# Point mutations in a minibinder directed at a DUF1934 domain-containing protein

The starting design was a 64-residue minibinder that laid two helices and their adjoining loops against a surface built mostly of β-strands. Its target was a DUF1934 domain-containing protein. None of these binders was made or assayed; all structures and binding effects were computed.

Target sequence: MKRVLVGVKSIQRDADGQDTVIEMVSPGEYHEKNDTKYIMYNETELSGMEGSHTTIKLKPRSIVLIRNGKVSMRHEYVLGETRQTVYETPFGELHMAFKTHELESTLQDGIGKIHLGYDISVSGEWQYYNQLDIVLQEELEYGTKGQAQARN

Starting binder sequence: MKKQSDPELERIAQGIVDDLEREGLVPPEDEDADPSDYSIPLYDFAFTLRRVLRQIRARRRARQ

The two are predicted to dock like this:
């Protein structure tokens, strides 16, 4: 396990080319085993409840984002493929699909970047194109704090 | 990919969004909230469902 700063930026682009940007920075951990790189960090929720835990599993041609908390989610993205997820909810099944166009990484020893680009569809209807950029850097010993920022 | 009826999908999407808002996990849609206070996966999830709801409601209005 190596301590890192994890920057996450999500850019959502609709059919009109309008972007919605969400970003955060959090302390986290990096681990590497076999062909898989693991990035783990905690998120604090506004409700004052205990935060969620996010795990990112990166392989050469795939990435899995797992959130565990009050609401749990698992999304798998495989370069050049469409992957489906069915969410069972008290209200019924929600069918989502992710068509992955871009997956690139410069990660070396917990430092570098991951770029993920994909289409999101719900019930067979396209919703938007999302870009997810994840940046890892060394955590300084005594003073650096992560900072999340919003952008409209 | 399975295509669900608009009434079924609306019920599911609205139910999920209502639960997320009630639990304080995402801000209400018209609130000028700081996204940094929320989980990005949940914020993106709610954003997606709200788009679905707008599309369904727009289709319904167009049929009237």

The binder's N-terminal loop lay near target His95 and Ser123, and helix 1 rested on target Thr89, Phe91 and Leu94. Helix 2 ran across the strands, with binder Ile40, Leu42, Phe45 and Leu49 on largely hydrophobic surface and binder Asp44, Thr48 and Arg51 near target Gln12, Gln127 and Tyr128. Each mutant was compared with the parent, the best design at that point.

## 1. Lys3Leu

Carrying Lys3Leu, the binder was predicted to attach about as firmly as the parent. In the N-terminal loop, Lys3 had only grazed target Ser123. Leucine packed against target His95 and hydrogen-bonded to Ser123 through its backbone, but binder Met1 lost its packing on target Ala97 and Ser123. The loop appeared to trade one set of contacts for another, and the mutation was not kept.

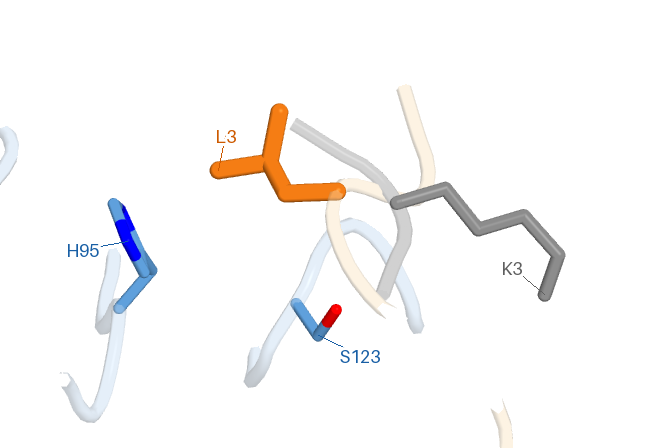
Lys3Leu beside target His95 and Ser123, with the old side chain in gray, the new one in orange and target residues in blue. Each close-up shows one of several predicted models, with close polar atoms joined by dashes; only those that persist from model to model count as bonds in the text.

## 2. Tyr43Ile

For the Tyr43Ile mutant, the predicted strength of binding stayed about level. Both side chains packed from helix 2 onto target Ile22, suggesting that this aliphatic contact did not require an aromatic ring or a hydroxyl. Nearby, binder Phe47 gained contact with Ile22 and lost it with target Tyr128. The parent was retained.

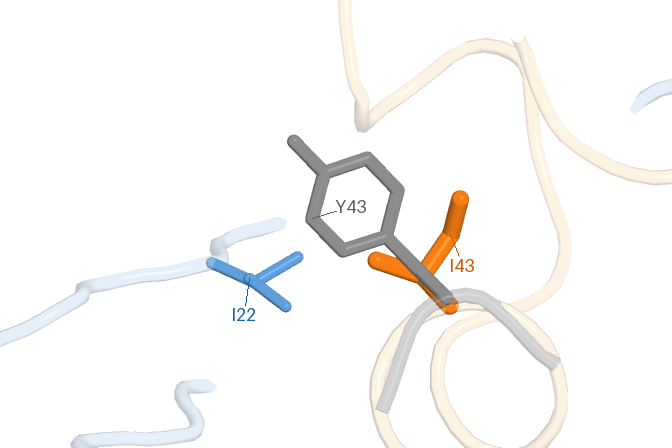
Tyr43Ile and target Ile22.

## 3. Arg51Lys

Arg51Lys gave a computed affinity similar to the parent's. Arg51, in helix 2, had hydrogen-bonded to the backbone of target Gln127 and packed on Gln127 and Tyr128. Lysine, also long and positively charged, preserved the Gln127 interactions but gave up Tyr128, at little apparent cost. Arginine stayed.

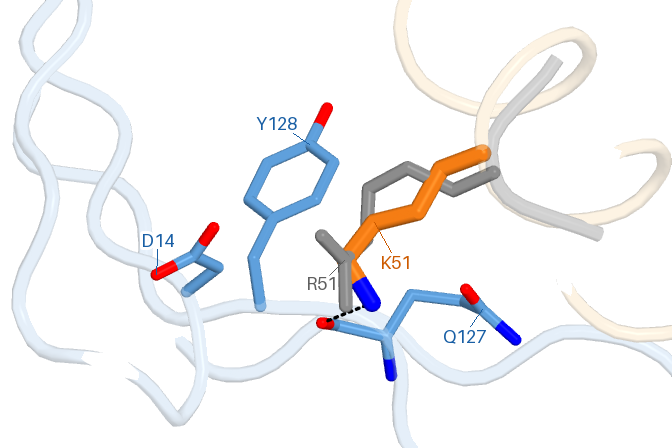
Arg51Lys with target Asp14, Gln127 and Tyr128.

## 4. Phe45Asn

Predicted affinity following Phe45Asn turned out far lower. Phe45 had projected from helix 2 onto target Met73, Leu94 and Met96, a hydrophobic cluster well suited to a phenyl ring. The mutant could not be placed on the target with confidence, so its contacts were unknown. A small polar amide would probably leave this cluster poorly covered and be costly to bury. The mutation was discarded.

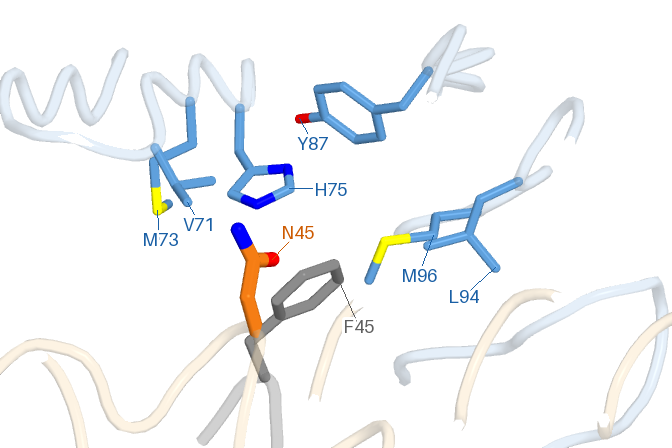
Phe45Asn among target residues including Met73, Leu94 and Met96.

## 5. Lys3Thr

Lys3Thr tended to leave predicted binding alone. Like lysine, threonine merely brushed target Ser123, and no contacts changed elsewhere. With charged, hydrophobic and small polar residues all performing alike, this loop position seemed to contribute little. The parent was unchanged.

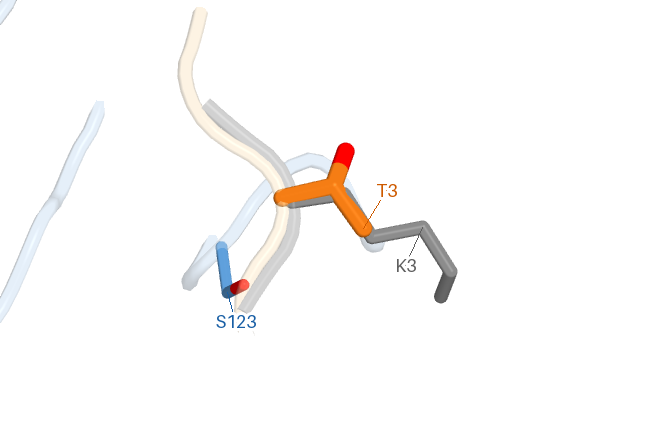
Lys3Thr next to target Ser123.

## 6. Leu42Tyr

Following Leu42Tyr, the binder was expected to bind about as strongly as before. Leu42, early in helix 2, had packed on target Arg67, Val71 and Met73. Tyrosine maintained this packing and added a hydrogen bond to the Val71 backbone. However, binder Ser39 no longer packed on Arg67, and the backbone of binder Asp44 lost its hydrogen bond to target Tyr128. These changes may have cancelled out, and leucine was retained.

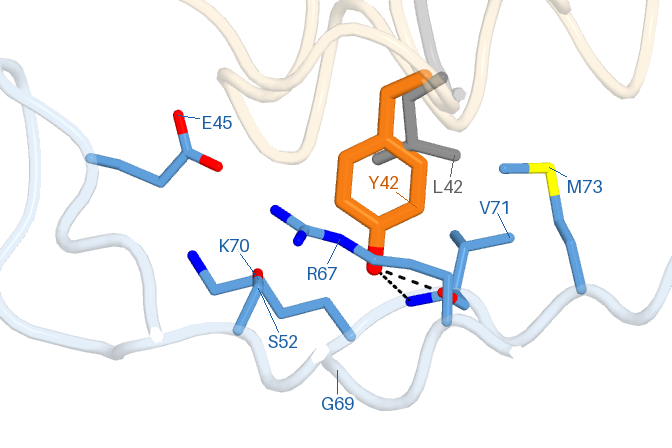
Leu42Tyr with target residues including Arg67, Val71 and Met73.

## 7. Leu25Tyr

Carrying Leu25Tyr, the binder attached with roughly equal firmness in the prediction. Leu25, in the loop between the helices, had packed on target Lys70; the larger ring also reached target Glu45 and Met49. Binder Asp19 gained a salt bridge to Lys70, while binder Ser39 and Leu42 lost contact with target Arg67. The wider reach brought no net benefit and was not carried forward.

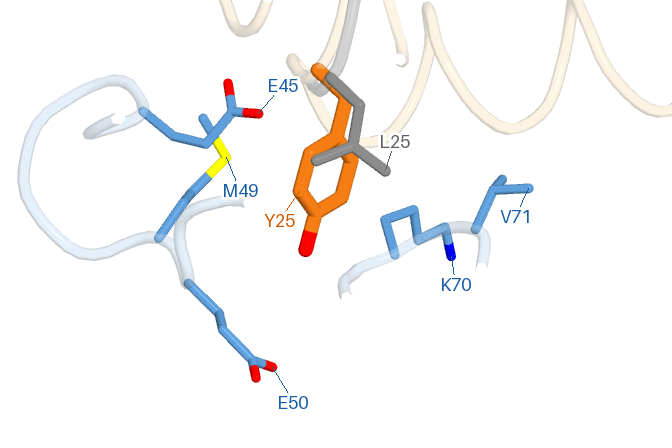
Leu25Tyr with target residues including Glu45, Met49 and Lys70.

## 8. Leu49Phe

For the Leu49Phe mutant, the predicted strength of binding fell. Leu49 sat one turn beyond Phe45 in helix 2 and packed on target Leu94. Phenylalanine additionally touched target Met96, but binder Leu9, Pro35 and Ser39 lost their packing on target Val122, Ile22 and Arg67, respectively. Such scattered losses suggested that the bulkier ring shifted the binder's seating. The mutation was rejected.

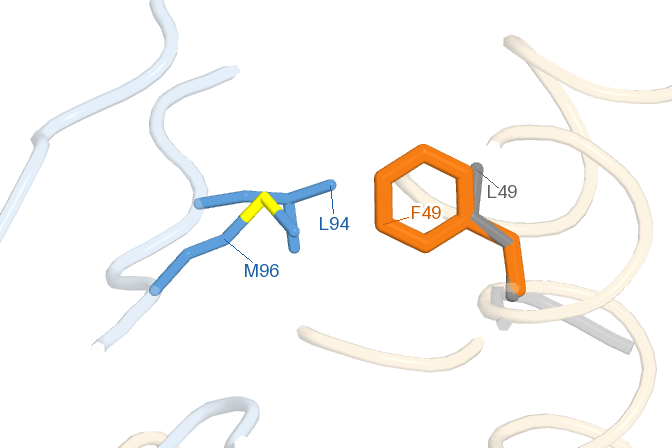
Leu49Phe against target Leu94 and Met96.

## 9. Pro41Glu

Pro41Glu gave a higher computed affinity than the parent. Near the start of helix 2, proline had made only glancing contact with target Glu43, Arg67 and Met73. Glutamate hydrogen-bonded to target Tyr41, although it also lay close to the like-charged Glu43, and some packing was lost, including that of binder Leu42 on Met73. A longer polar side chain may have suited this polar patch, but the contacts did not fully explain the gain. This mutant became the parent.

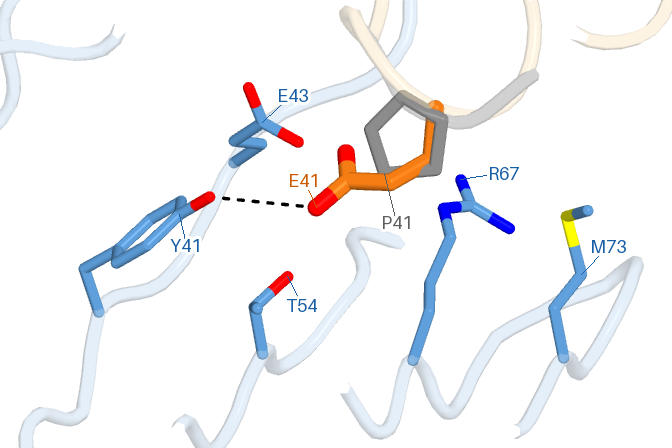
Pro41Glu with target residues including Tyr41, Glu43 and Arg67.

## 10. Lys2Asn

Predicted affinity following Lys2Asn was essentially unchanged. Lys2, in the N-terminal loop, had packed on target His95, whereas the shorter asparagine made no persistent contact. The hydrogen bond from binder Glu41 to target Tyr41 also disappeared, suggesting that neither interaction was essential. The Pro41Glu parent was retained.

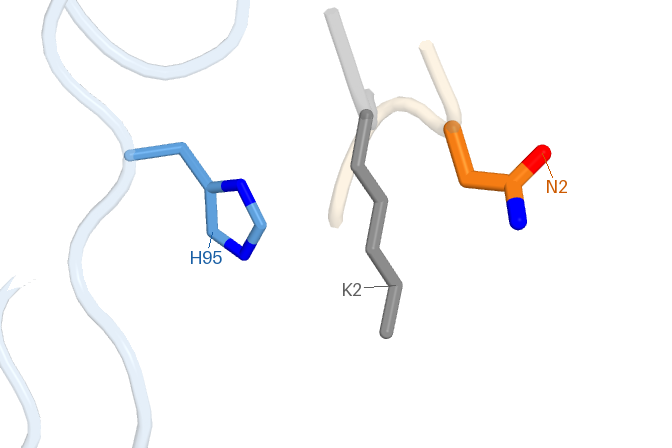
Lys2Asn near target His95.

## 11. Phe47Arg

Phe47Arg tended to improve predicted binding. In the parent, Phe47 of helix 2 had packed on target Gln12, Thr20 and Tyr128; arginine kept only Thr20. Binder Thr48 switched its hydrogen bond from Tyr128 to Gln12 and gained packing on target Gln127, while binder Asp44 packed on Gln12 instead of hydrogen-bonding to it. The bond from binder Glu41 to target Tyr41 was lost.

Arginine formed no salt bridge, so the benefit may have been indirect: a flexible, water-compatible side chain could have let its neighbors settle against this polar surface. The new parent carried both Pro41Glu and Phe47Arg.

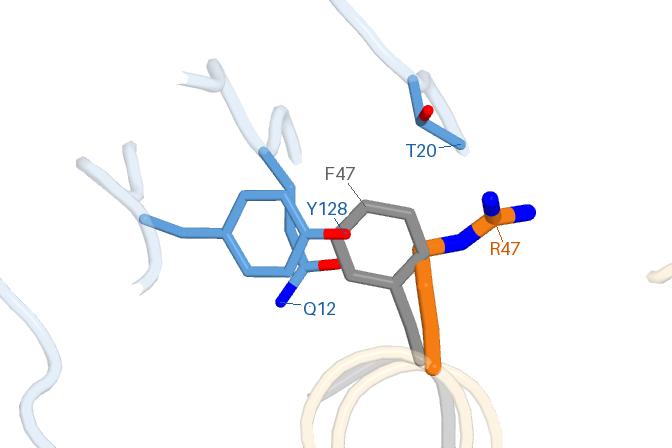
Phe47Arg with target Gln12, Thr20 and Tyr128.

## 12. Arg51Gln

Following Arg51Gln, the binder was predicted to bind about as strongly as before. In this parent, Arg51 had hydrogen-bonded to both the backbone and side chain of target Gln127 and packed on Gln127 and Tyr128. Glutamine kept only the Tyr128 packing. Together with Arg51Lys, this suggested that neither the positive charge nor any one of these contacts was required. The mutation was not adopted.

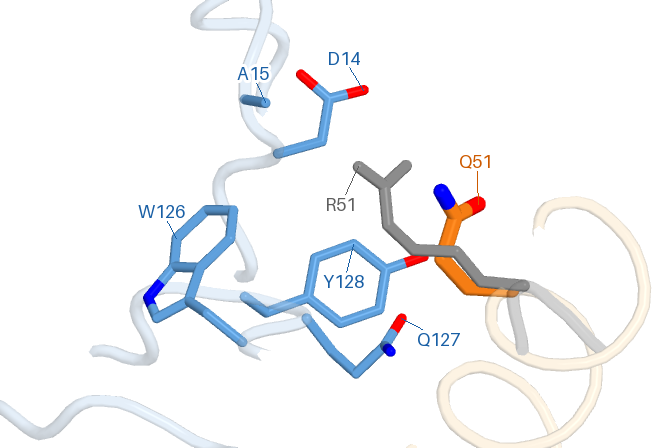
Arg51Gln with target residues including Gln127 and Tyr128.

## 13. Leu25Phe

Carrying Leu25Phe, the binder was expected to hold the target about as firmly as the parent. Leu25 now packed on target Lys70 and Val71, and phenylalanine extended this to target Glu45 and Met49, while binder Glu23 lost its packing on Lys70. As with tyrosine, the loop accommodated a ring without apparent benefit. Leucine stayed.

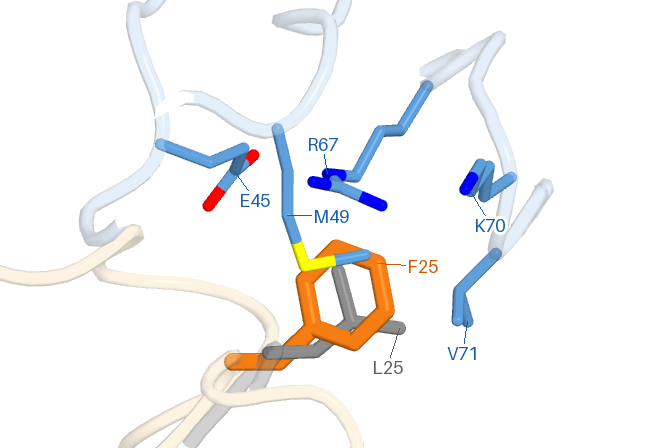
Leu25Phe with target residues including Glu45, Met49, Lys70 and Val71.

## 14. Leu20Ala

For the Leu20Ala mutant, the computed strength of binding declined. Leu20, in helix 1, had only skimmed target Val71, and alanine made no lasting contact. Binder Leu9 also lost its packing on target Val122. So marginal a direct contact hardly accounted for the decline; leucine may instead have supported the binder's own fold and thereby positioned helix 1. The mutation was discarded.

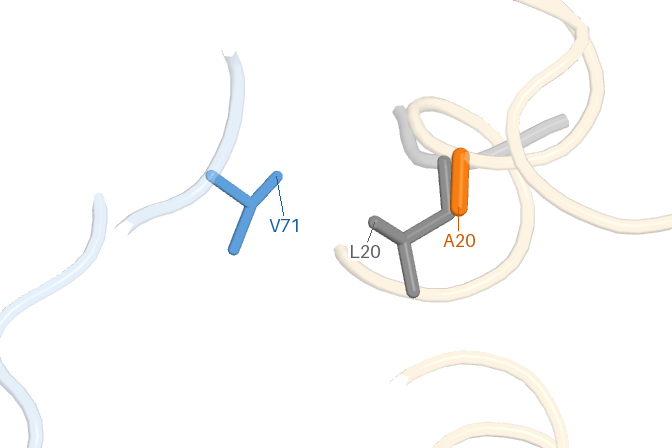
Leu20Ala near target Val71.

## 15. Leu42Phe

Leu42Phe gave a lower predicted affinity than the parent. Phenylalanine kept leucine's packing on target Arg67, Val71 and Met73 and added target Met49, and binder Glu41 gained a salt bridge to Arg67. However, binder Leu9 and Glu23 lost their packing on target Val122 and Lys70, hinting at a displaced helix 1.

Ring size alone was an unlikely explanation, since tyrosine had been tolerated. Its hydrogen bond to the Val71 backbone may have compensated for the bulk, although it was tried in an earlier parent. Leucine was retained.

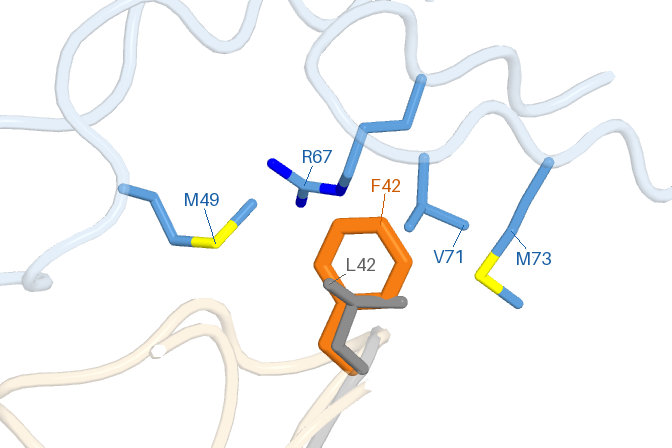
Leu42Phe with target Met49, Arg67, Val71 and Met73.

## 16. Val52Gln

Predicted affinity following Val52Gln remained about the same. Val52, in helix 2, had packed on target Val122 and Gln127. Glutamine preserved this packing and added hydrogen bonds to target Glu125 and Gln127, but binder Arg51 lost its bond to the Gln127 side chain. The new bonds may largely have replaced interactions with Arg51 or water. The mutation was not kept.

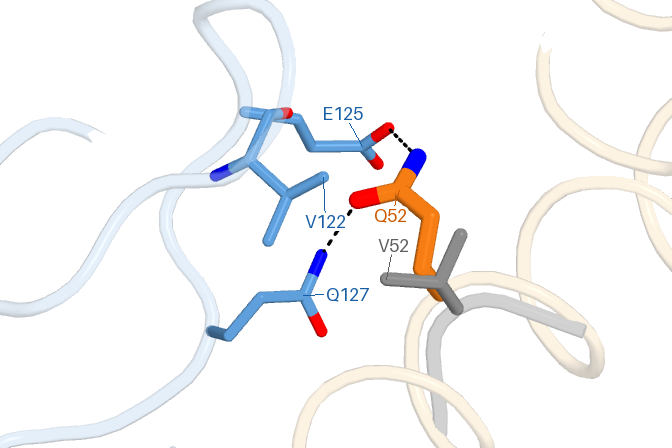
Val52Gln with target Val122, Glu125 and Gln127.

## Final design and the preferences of the target

The best design combined Pro41Glu and Phe47Arg. It was predicted to bind far better than the starting design, with a confidently modelled interface in which binder Glu41 packed on target Arg67.

Final binder sequence: MKKQSDPELERIAQGIVDDLEREGLVPPEDEDADPSDYSIELYDFARTLRRVLRQIRARRRARQ

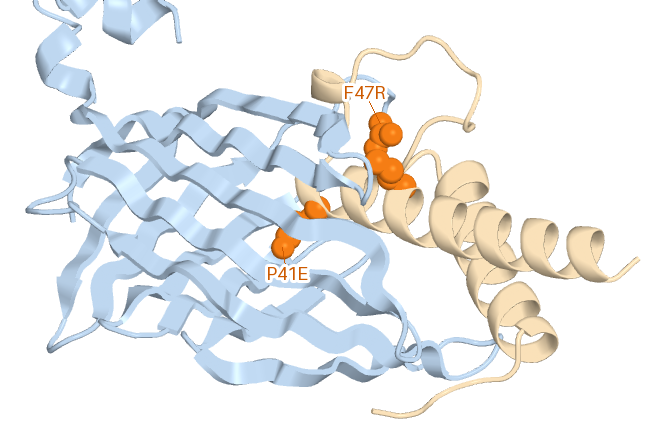
The final complex, with the target in pale blue, the binder in pale orange and the side chains that differ from the start as orange spheres.

The predictions favored a hydrophobic center, with binder Phe45 on target Met73, Leu94 and Met96, flanked by leucines at binder positions 42 and 49. Leu20 was worth preserving despite its slight contact. Binder Ile12, Ile16 and Ile40 supplied further hydrophobic packing but were never varied. The same was true of Leu9, whose contact with target Val122 vanished in every weakened mutant that could be placed.

Where the target surface was polar, the predictions favored long, charged side chains: glutamate at binder position 41 and arginine at 47, the latter beside Asp44 and Thr48, which hydrogen-bonded to target Ser10 and Gln12. Binder positions 2, 3, 25, 43, 51 and 52 tolerated the replacements tried, and added contacts among them brought no predicted gain. The changes to avoid were a small polar residue at 45, phenylalanine at 42 or 49, and truncation of Leu20.